Interviewer: The target is a bacterial NIPSNAP family protein: MIVEMREYTLHAGKVPEYLRLYEREGLAIQREILGCMVGYYATEVGPAVNQVVHLWAYDSFEDRLRRRAKLAEHPGWQAYVQKMRPMLAAQSNRLMRPAPFFEEELRP

The starting antibody Fv, numbered sequentially along each chain, is: VH: QVQLVQSGAEVKKPGASVKVSCKASGYTFGEFIYNWVRQAPRQGLEWMGMIVFQFGYTRYAQKFKDRVTMTRDTSTSTVYMELSSLRSEDTAVYYCARSNLEKFPHTLDYWGQGTLVTVSS VL: DIVMTQTPLSLSVTPGQPASISCRSSESVVSSSGNNRLYWYLHKPGQPPQLLIYLASNRASGVPDRFSGSGSGTDFTLKISRVEAEDVGVYYCMQNLDFILTFGGGTKVEIK

Here is the predicted structure of the unmutated complex.
Amino acid sequence: MIVEMREYTLHAGKVPEYLRLYEREGLAIQREILGCMVGYYATEVGPAVNQVVHLWAYDSFEDRLRRRAKLAEHPGWQAYVQKMRPMLAAQSNRLMRPAPFFEEELRP
Amino acid sequence: QVQLVQSGAEVKKPGASVKVSCKASGYTFGEFIYNWVRQAPRQGLEWMGMIVFQFGYTRYAQKFKDRVTMTRDTSTSTVYMELSSLRSEDTAVYYCARSNLEKFPHTLDYWGQGTLVTVSS
Amino acid sequence: DIVMTQTPLSLSVTPGQPASISCRSSESVVSSSGNNRLYWYLHKPGQPPQLLIYLASNRASGVPDRFSGSGSGTDFTLKISRVEAEDVGVYYCMQNLDFILTFGGGTKVEIK
Repeated sequence: MIVEMREYTLHAGKVPEYLRLYEREGLAIQREILGCMVGYYATEVGPAVNQVVHLWAYDSFEDRLRRRAKLAEHPGWQAYVQKMRPMLAAQSNRLMRPAPFFEEELRP
Repeated sequence: QVQLVQSGAEVKKPGASVKVSCKASGYTFGEFIYNWVRQAPRQGLEWMGMIVFQFGYTRYAQKFKDRVTMTRDTSTSTVYMELSSLRSEDTAVYYCARSNLEKFPHTLDYWGQGTLVTVSS
Repeated sequence: DIVMTQTPLSLSVTPGQPASISCRSSESVVSSSGNNRLYWYLHKPGQPPQLLIYLASNRASGVPDRFSGSGSGTDFTLKISRVEAEDVGVYYCMQNLDFILTFGGGTKVEIK
């Protein structure tokens, strides 16, 4: 099992609009195709104030490649990305292993 | 504009190794997969393997898996392909090509100019 | 690995005449989303390969409409309605299912 942490930096003031657009047009699609949302957060207090962080679990790196390819092929996701991309100033991600005491909570 | 610029031509002896570089210029969002493809004289295009740039994850074609190593340097936006135990049959033009995992239809959007590697005694 | 078989191996064509190239895969190249992960490239001497057709039937940007792709599953065809001098080169079909790429053996197109 691997967990991907994705960090999006939005243009100043765009986080509320981004979250509304995501909830309306992207959330259901991404959740179904990627399968296991671990969490989805925005900065409340701290440096990175225009950032959202979201985490996804996959069975393997290959499972992640397949699911993300399927996501990119989805017409509704493509339409969402066209609207979302102008709000995005930067993105980064990392792949992690869940700690042993947490892994059982991520199993379906 | 995105450009893939490859290292220059190389002449090697049998049994040696070669390391070809491919540097990306221009900024774009996405998760990039770099593929290495070669063409020997009077032969077709042959896929050697791929590397996912962000994480260094690799898949190699069965023919090459014991001799090829692909690596990357995120600080210079550069990928590398190293082929060891060279034979005369490895004389070819080597291409890098990039796709974006997040962009349908996942085409090889950009190609390097090619690197001629000549293996001769 | 999925094996891609192209026919013919070469074509010698009078300018203005049609050409047709066949590509067959050893397994279906259809993704779980229903897309034919099949692409056509033109490789000219001294240049990198150029994308012509993506997902079996869609022309890439800037590709003339005399090029068309068709087929599904395991059987695919590239057609050139009127071959021009700039169309000379080697044509390859390629599949990228599961991000493992395999190319057909190529079809050399020449002008008489």

Designer: The structures here are modeled, so every effect on binding is a prediction rather than a measurement.

Interviewer: With H: and L: marking the antibody's heavy and light chains, and target residues unprefixed, what about arginine in place of H:Leu101 and tyrosine in place of L:Ser31?

Designer: The CDR-H3 leucine rests against Leu65, Arg68 and Ala69 on a target helix, and the CDR-L1 serine hydrogen-bonds to Glu73. This design ranks lower, so the start remains our reference, the best so far. The tyrosine meets Lys70, but the arginine finds no stable partner. Losing either the nonpolar packing or the hydrogen bond could be responsible.

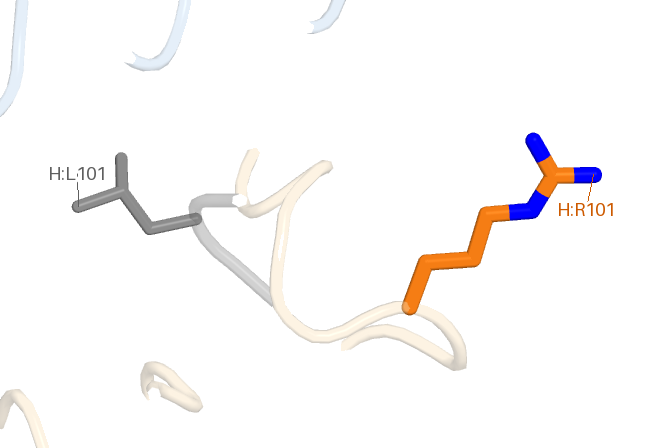
Arginine (orange) in place of H:Leu101 (gray), with no target residue (otherwise blue) near enough to draw. Here and below, any dashes link polar atoms that lie close in one sampled model; the discussion ignores those that don't recur across predictions.

Interviewer: And phenylalanine in place of H:Tyr57?

Designer: This CDR-H2 tyrosine lies against Phe61, Glu62 and Leu65, hydrogen-bonding to Glu62. Predicted binding hardly changes, and the tyrosine stays. Phenylalanine keeps the packing without the hydrogen bond, suggesting the hydroxyl is dispensable.

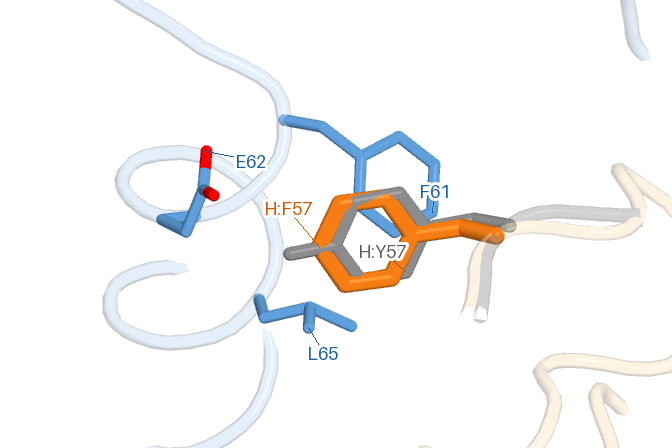
Phenylalanine in place of H:Tyr57, with Phe61, Glu62 and Leu65.

Interviewer: How about isoleucine in place of H:Phe104?

Designer: That CDR-H3 ring contacts Ala72, Glu73 and Gln78. The design ranks about level and is not adopted. Isoleucine still covers Ala72 and Glu73, so reaching Gln78 seems to matter little.

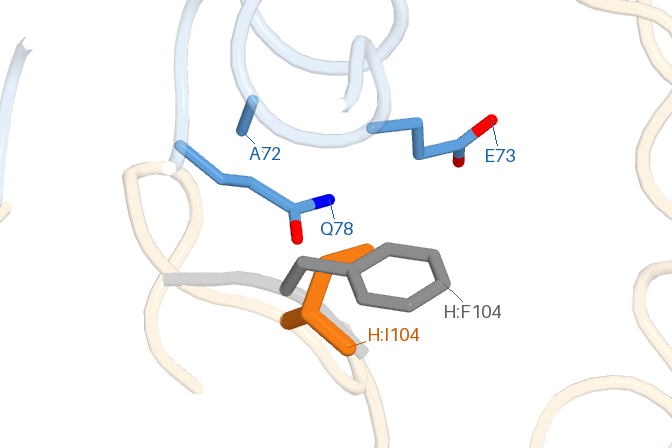
Isoleucine in place of H:Phe104, with Ala72, Glu73 and Gln78.

Interviewer: What does arginine in place of L:Ser32 do?

Designer: The serine, in CDR-L1, only grazes Lys70. The mutation is expected to reduce affinity and is dropped. Arginine lands near Arg66, where the positive charges probably repel.

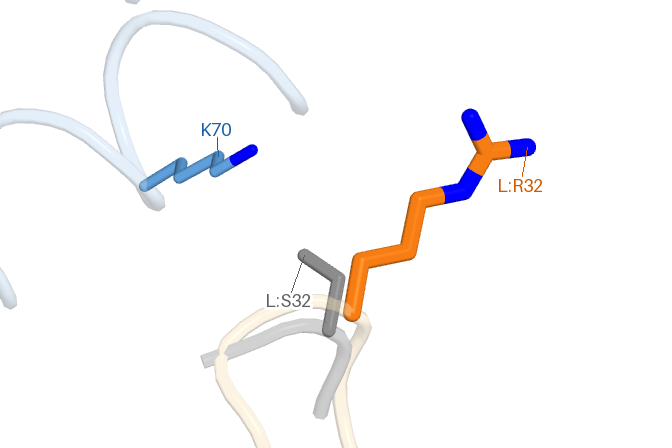
Arginine in place of L:Ser32, with Lys70.

Interviewer: And aspartate in place of H:Leu101, alone?

Designer: Leucine sits against Leu65, Arg68 and Ala69. The mutation is predicted to diminish binding, so leucine stays. Aspartate merely skims Arg64, Arg68 and Ala72, forming no salt bridge. Despite the nearby arginines, this spot apparently prefers nonpolar packing.

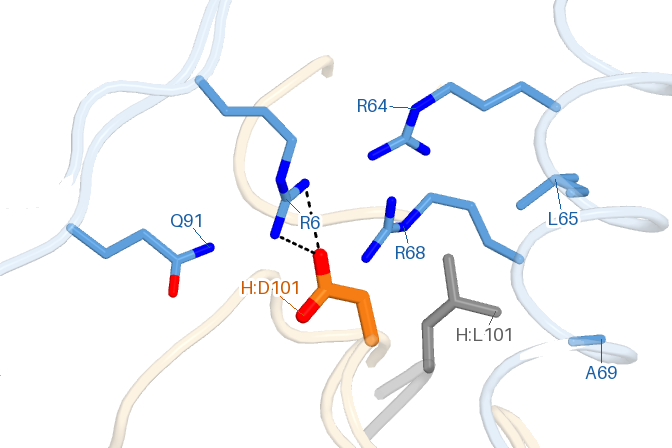
Aspartate in place of H:Leu101, with Arg64, Leu65, Arg68 and Ala69.

Interviewer: What about glutamate in place of H:Tyr57?

Designer: The ring spans Phe61, Glu62 and Leu65. This design ranks lower and is set aside. Glutamate retains only Phe61, and probably suffers from losing the broad aromatic face and bringing negative charge toward Glu62.

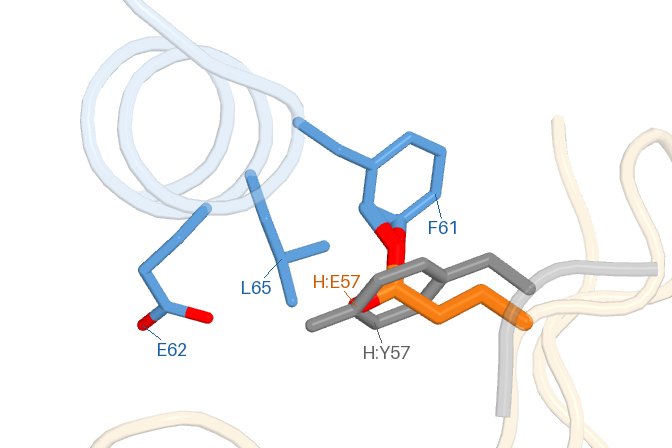
Glutamate in place of H:Tyr57, with Phe61, Glu62 and Leu65.

Interviewer: Aspartate in place of H:Gln54, with arginine in place of L:Ser33?

Designer: The CDR-H2 glutamine hydrogen-bonds to Asn93's side chain and backbone, while the CDR-L1 serine touches and hydrogen-bonds to Glu73. Expected affinity is about the same, and the reference stands. Aspartate makes no lasting contact, whereas arginine lies along Lys70, Glu73 and His74. A loss and a gain may cancel.

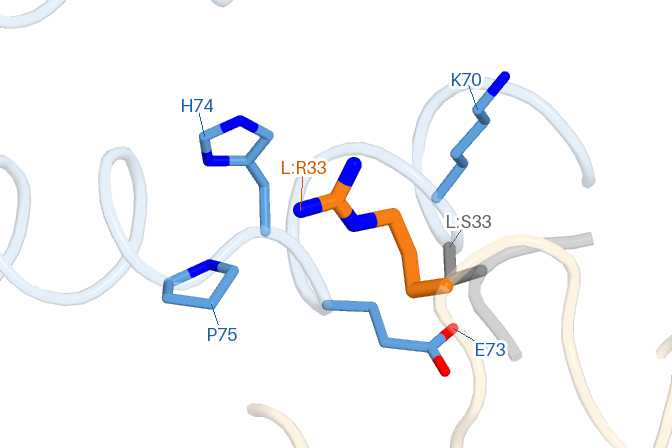
Arginine in place of L:Ser33, with Lys70, Glu73 and His74.

Interviewer: And aspartate in place of H:Gly30?

Designer: This CDR-H1 glycine just brushes Gln91. The mutation is predicted to boost binding and enters the reference. Aspartate forms a salt bridge with Arg85, which likely outweighs H:Leu101 slipping off Arg68.

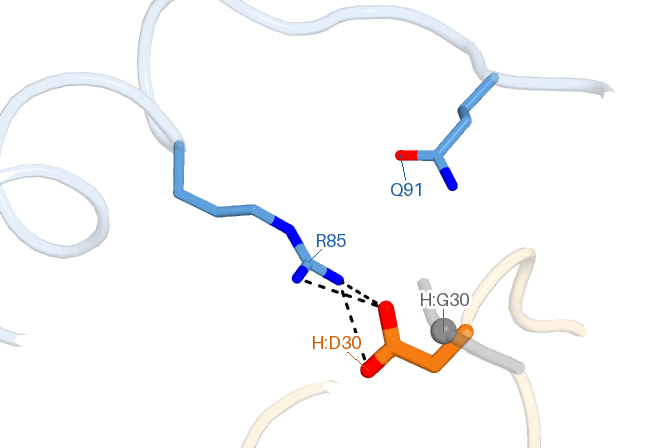
Aspartate in place of H:Gly30, with Arg85 and Gln91.

Interviewer: What does serine in place of H:Tyr57 do?

Designer: In the current reference, the tyrosine leans on Phe61. The design ranks far lower, so tyrosine remains. Serine holds no contact, and neighboring H:Phe55 loses its packing against Asn93. The position appears to need a ring's bulk.

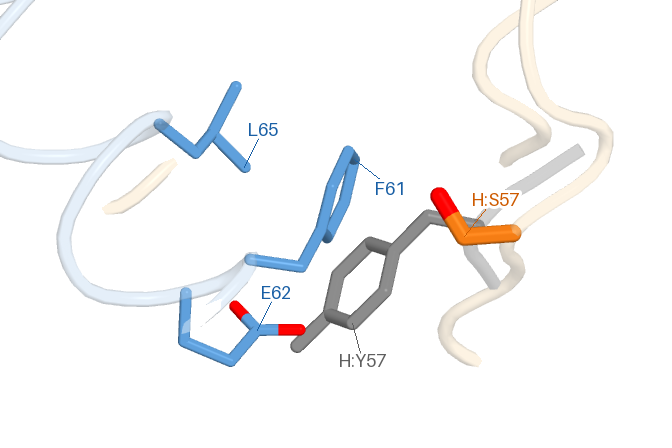
Serine in place of H:Tyr57, with Phe61, Glu62 and Leu65.

Interviewer: Glutamine in place of H:Asp30, with tyrosine in place of L:Phe99?

Designer: The aspartate pairs with Arg85, and the CDR-L3 phenylalanine contacts Leu65 and Ala69. Together the mutations are expected to reduce affinity sharply, and neither is kept. The salt bridge disappears, tyrosine holds only Ala69, and H:Phe29 leaves Leu88 and Ala90. Any of these losses could contribute.

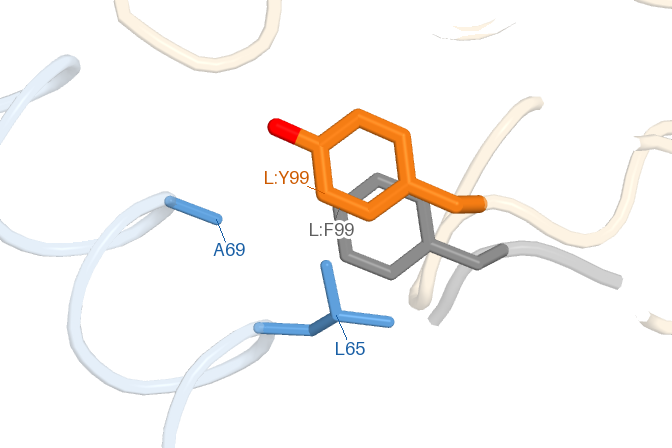
Tyrosine in place of L:Phe99, with Leu65 and Ala69.

Interviewer: How about valine in place of H:Leu101 and histidine in place of L:Ser31?

Designer: Leucine now contacts Leu65 and Ala69, while the serine scarcely reaches Glu73. The pair ranks lower and is dropped. Valine keeps only Leu65, histidine meets Arg66, Ala69 and Lys70, and H:Gln54 loses a hydrogen bond to Asn93. Valine may be too short, though its effect is not isolated.

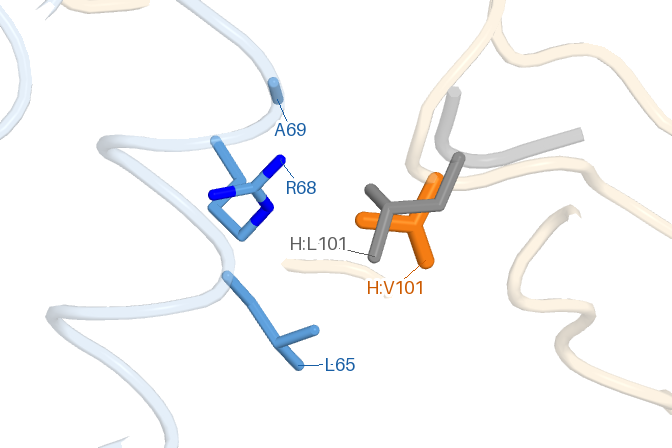
Valine in place of H:Leu101, with Leu65, Arg68 and Ala69.

Interviewer: Methionine in place of H:Leu101, with tyrosine in place of H:Phe104?

Designer: Leucine rests on Leu65 and Ala69, and the phenylalanine now only grazes Gln78. This combination is predicted to diminish binding, leaving the reference unchanged. Tyrosine settles against Ala72, Glu73 and Gln78, but methionine makes only glancing contacts. Losing leucine's fit is a plausible cause, although tyrosine may share the blame.

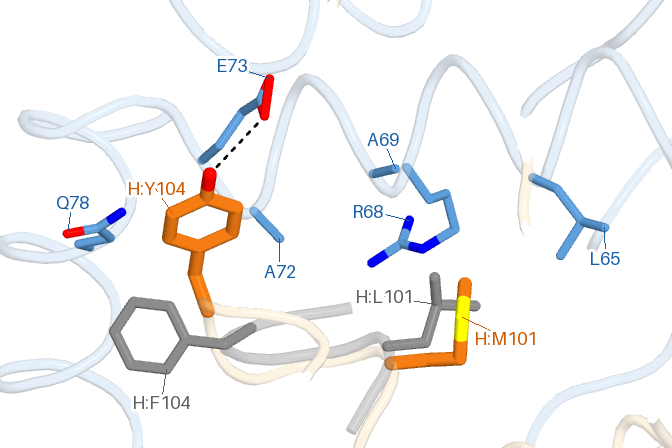
Methionine in place of H:Leu101 and tyrosine in place of H:Phe104, with Leu65, Ala69, Ala72, Glu73 and Gln78.

Interviewer: And phenylalanine in place of H:His106?

Designer: This CDR-H3 histidine lightly brushes Ala69 and Glu73. The design ranks higher and becomes the reference. Phenylalanine presses against Ala69, Ala72 and Glu73. The small alanines probably leave an open, nonpolar patch of helix that suits a hydrophobic ring.

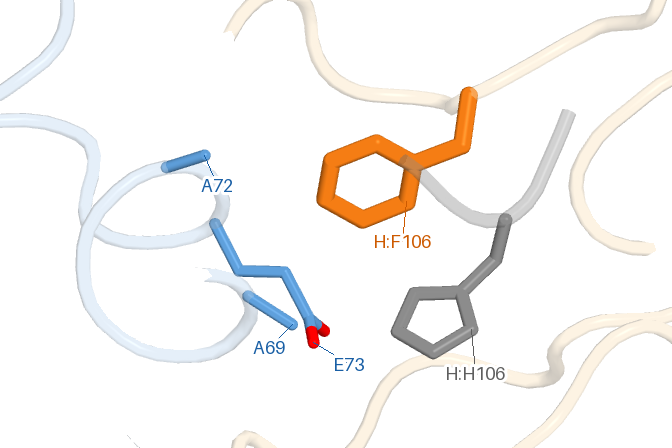
Phenylalanine in place of H:His106, with Ala69, Ala72 and Glu73.

Interviewer: What about leucine in place of both H:Phe32 and L:Ser33?

Designer: The CDR-H1 phenylalanine has no consistent target contact, and the serine touches Glu73. The pair is expected to enhance affinity, and both join the reference. H:Leu32 also stays clear of the target, while L:Leu33 covers Lys70, Glu73 and His74. Glu73 gains packing from L:Asn35 and loses it from H:Phe106. The wider light-chain contact may explain the gain, but an indirect effect of H:Leu32 is possible.

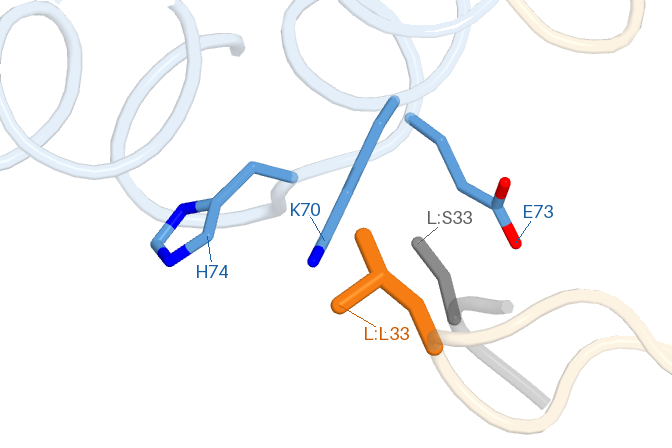
Leucine in place of L:Ser33, with Lys70, Glu73 and His74.

Interviewer: Threonine in place of H:Glu102?

Designer: This CDR-H3 glutamate forms salt bridges with Arg6 and Arg85. The ranking barely moves, and glutamate stays. Threonine only skims Ala72, so the contacts do not explain why losing the bridges costs so little.

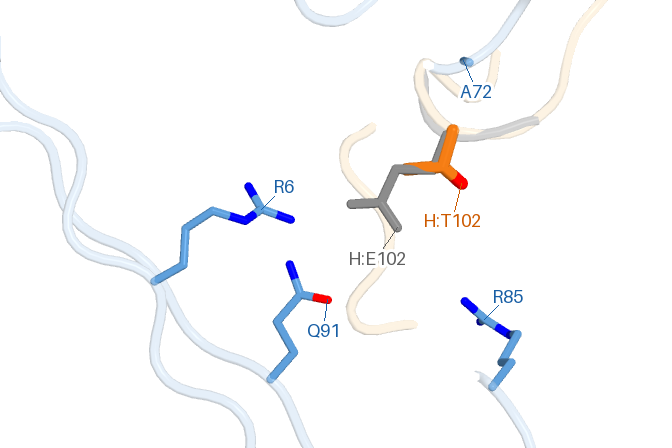
Threonine in place of H:Glu102, with Arg6, Ala72 and Arg85.

Interviewer: And aspartate in place of H:Glu102?

Designer: The glutamate makes the same bridges to Arg6 and Arg85. Predicted binding is again about equal, and the reference holds. The shorter acid loses both and just brushes Arg68 and Ala72. Perhaps the bridges barely repay the cost of stripping water from their charges.

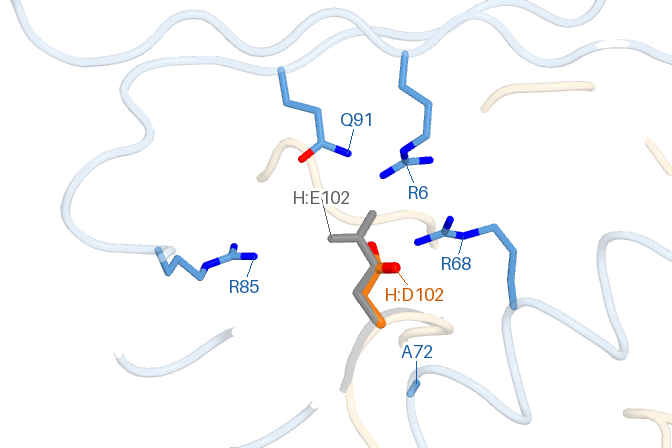
Aspartate in place of H:Glu102, with Arg6, Arg68, Ala72 and Arg85.

Interviewer: Which design is best overall?

Designer: The one with aspartate in place of H:Gly30, phenylalanine in place of H:His106, and leucine in place of both H:Phe32 and L:Ser33. It ranks far higher than the start, with a confidently predicted interface: VH: QVQLVQSGAEVKKPGASVKVSCKASGYTFDELIYNWVRQAPRQGLEWMGMIVFQFGYTRYAQKFKDRVTMTRDTSTSTVYMELSSLRSEDTAVYYCARSNLEKFPFTLDYWGQGTLVTVSS VL: DIVMTQTPLSLSVTPGQPASISCRSSESVVSSLGNNRLYWYLHKPGQPPQLLIYLASNRASGVPDRFSGSGSGTDFTLKISRVEAEDVGVYYCMQNLDFILTFGGGTKVEIK

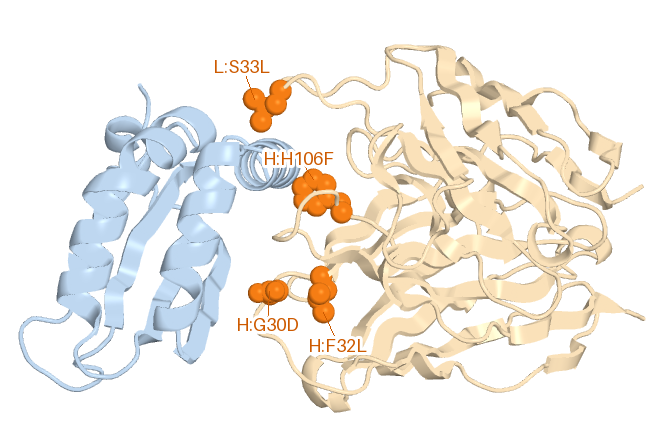
The final complex, with the target pale blue, the binder pale orange and the mutated side chains as orange spheres.

Interviewer: What does this target want from a binder?

Designer: The predictions favor nonpolar packing along its helical face: an aromatic ring at H:57 against Phe61, leucine at H:101, and phenylalanine at H:106 over Ala69 and Ala72. They also favor aspartate at H:30 facing Arg85 and, as a pair, leucines at H:32 and L:33. In the model, H:Phe29 and H:Phe55 add packing on the target's strands, while L:Ser31 and L:Asn35 hydrogen-bond to Glu73. H:102 and H:104 tolerate some change. The predictions argue against a small or acidic residue at H:57, a charge at H:101, and a positive side chain at L:32 near Arg66.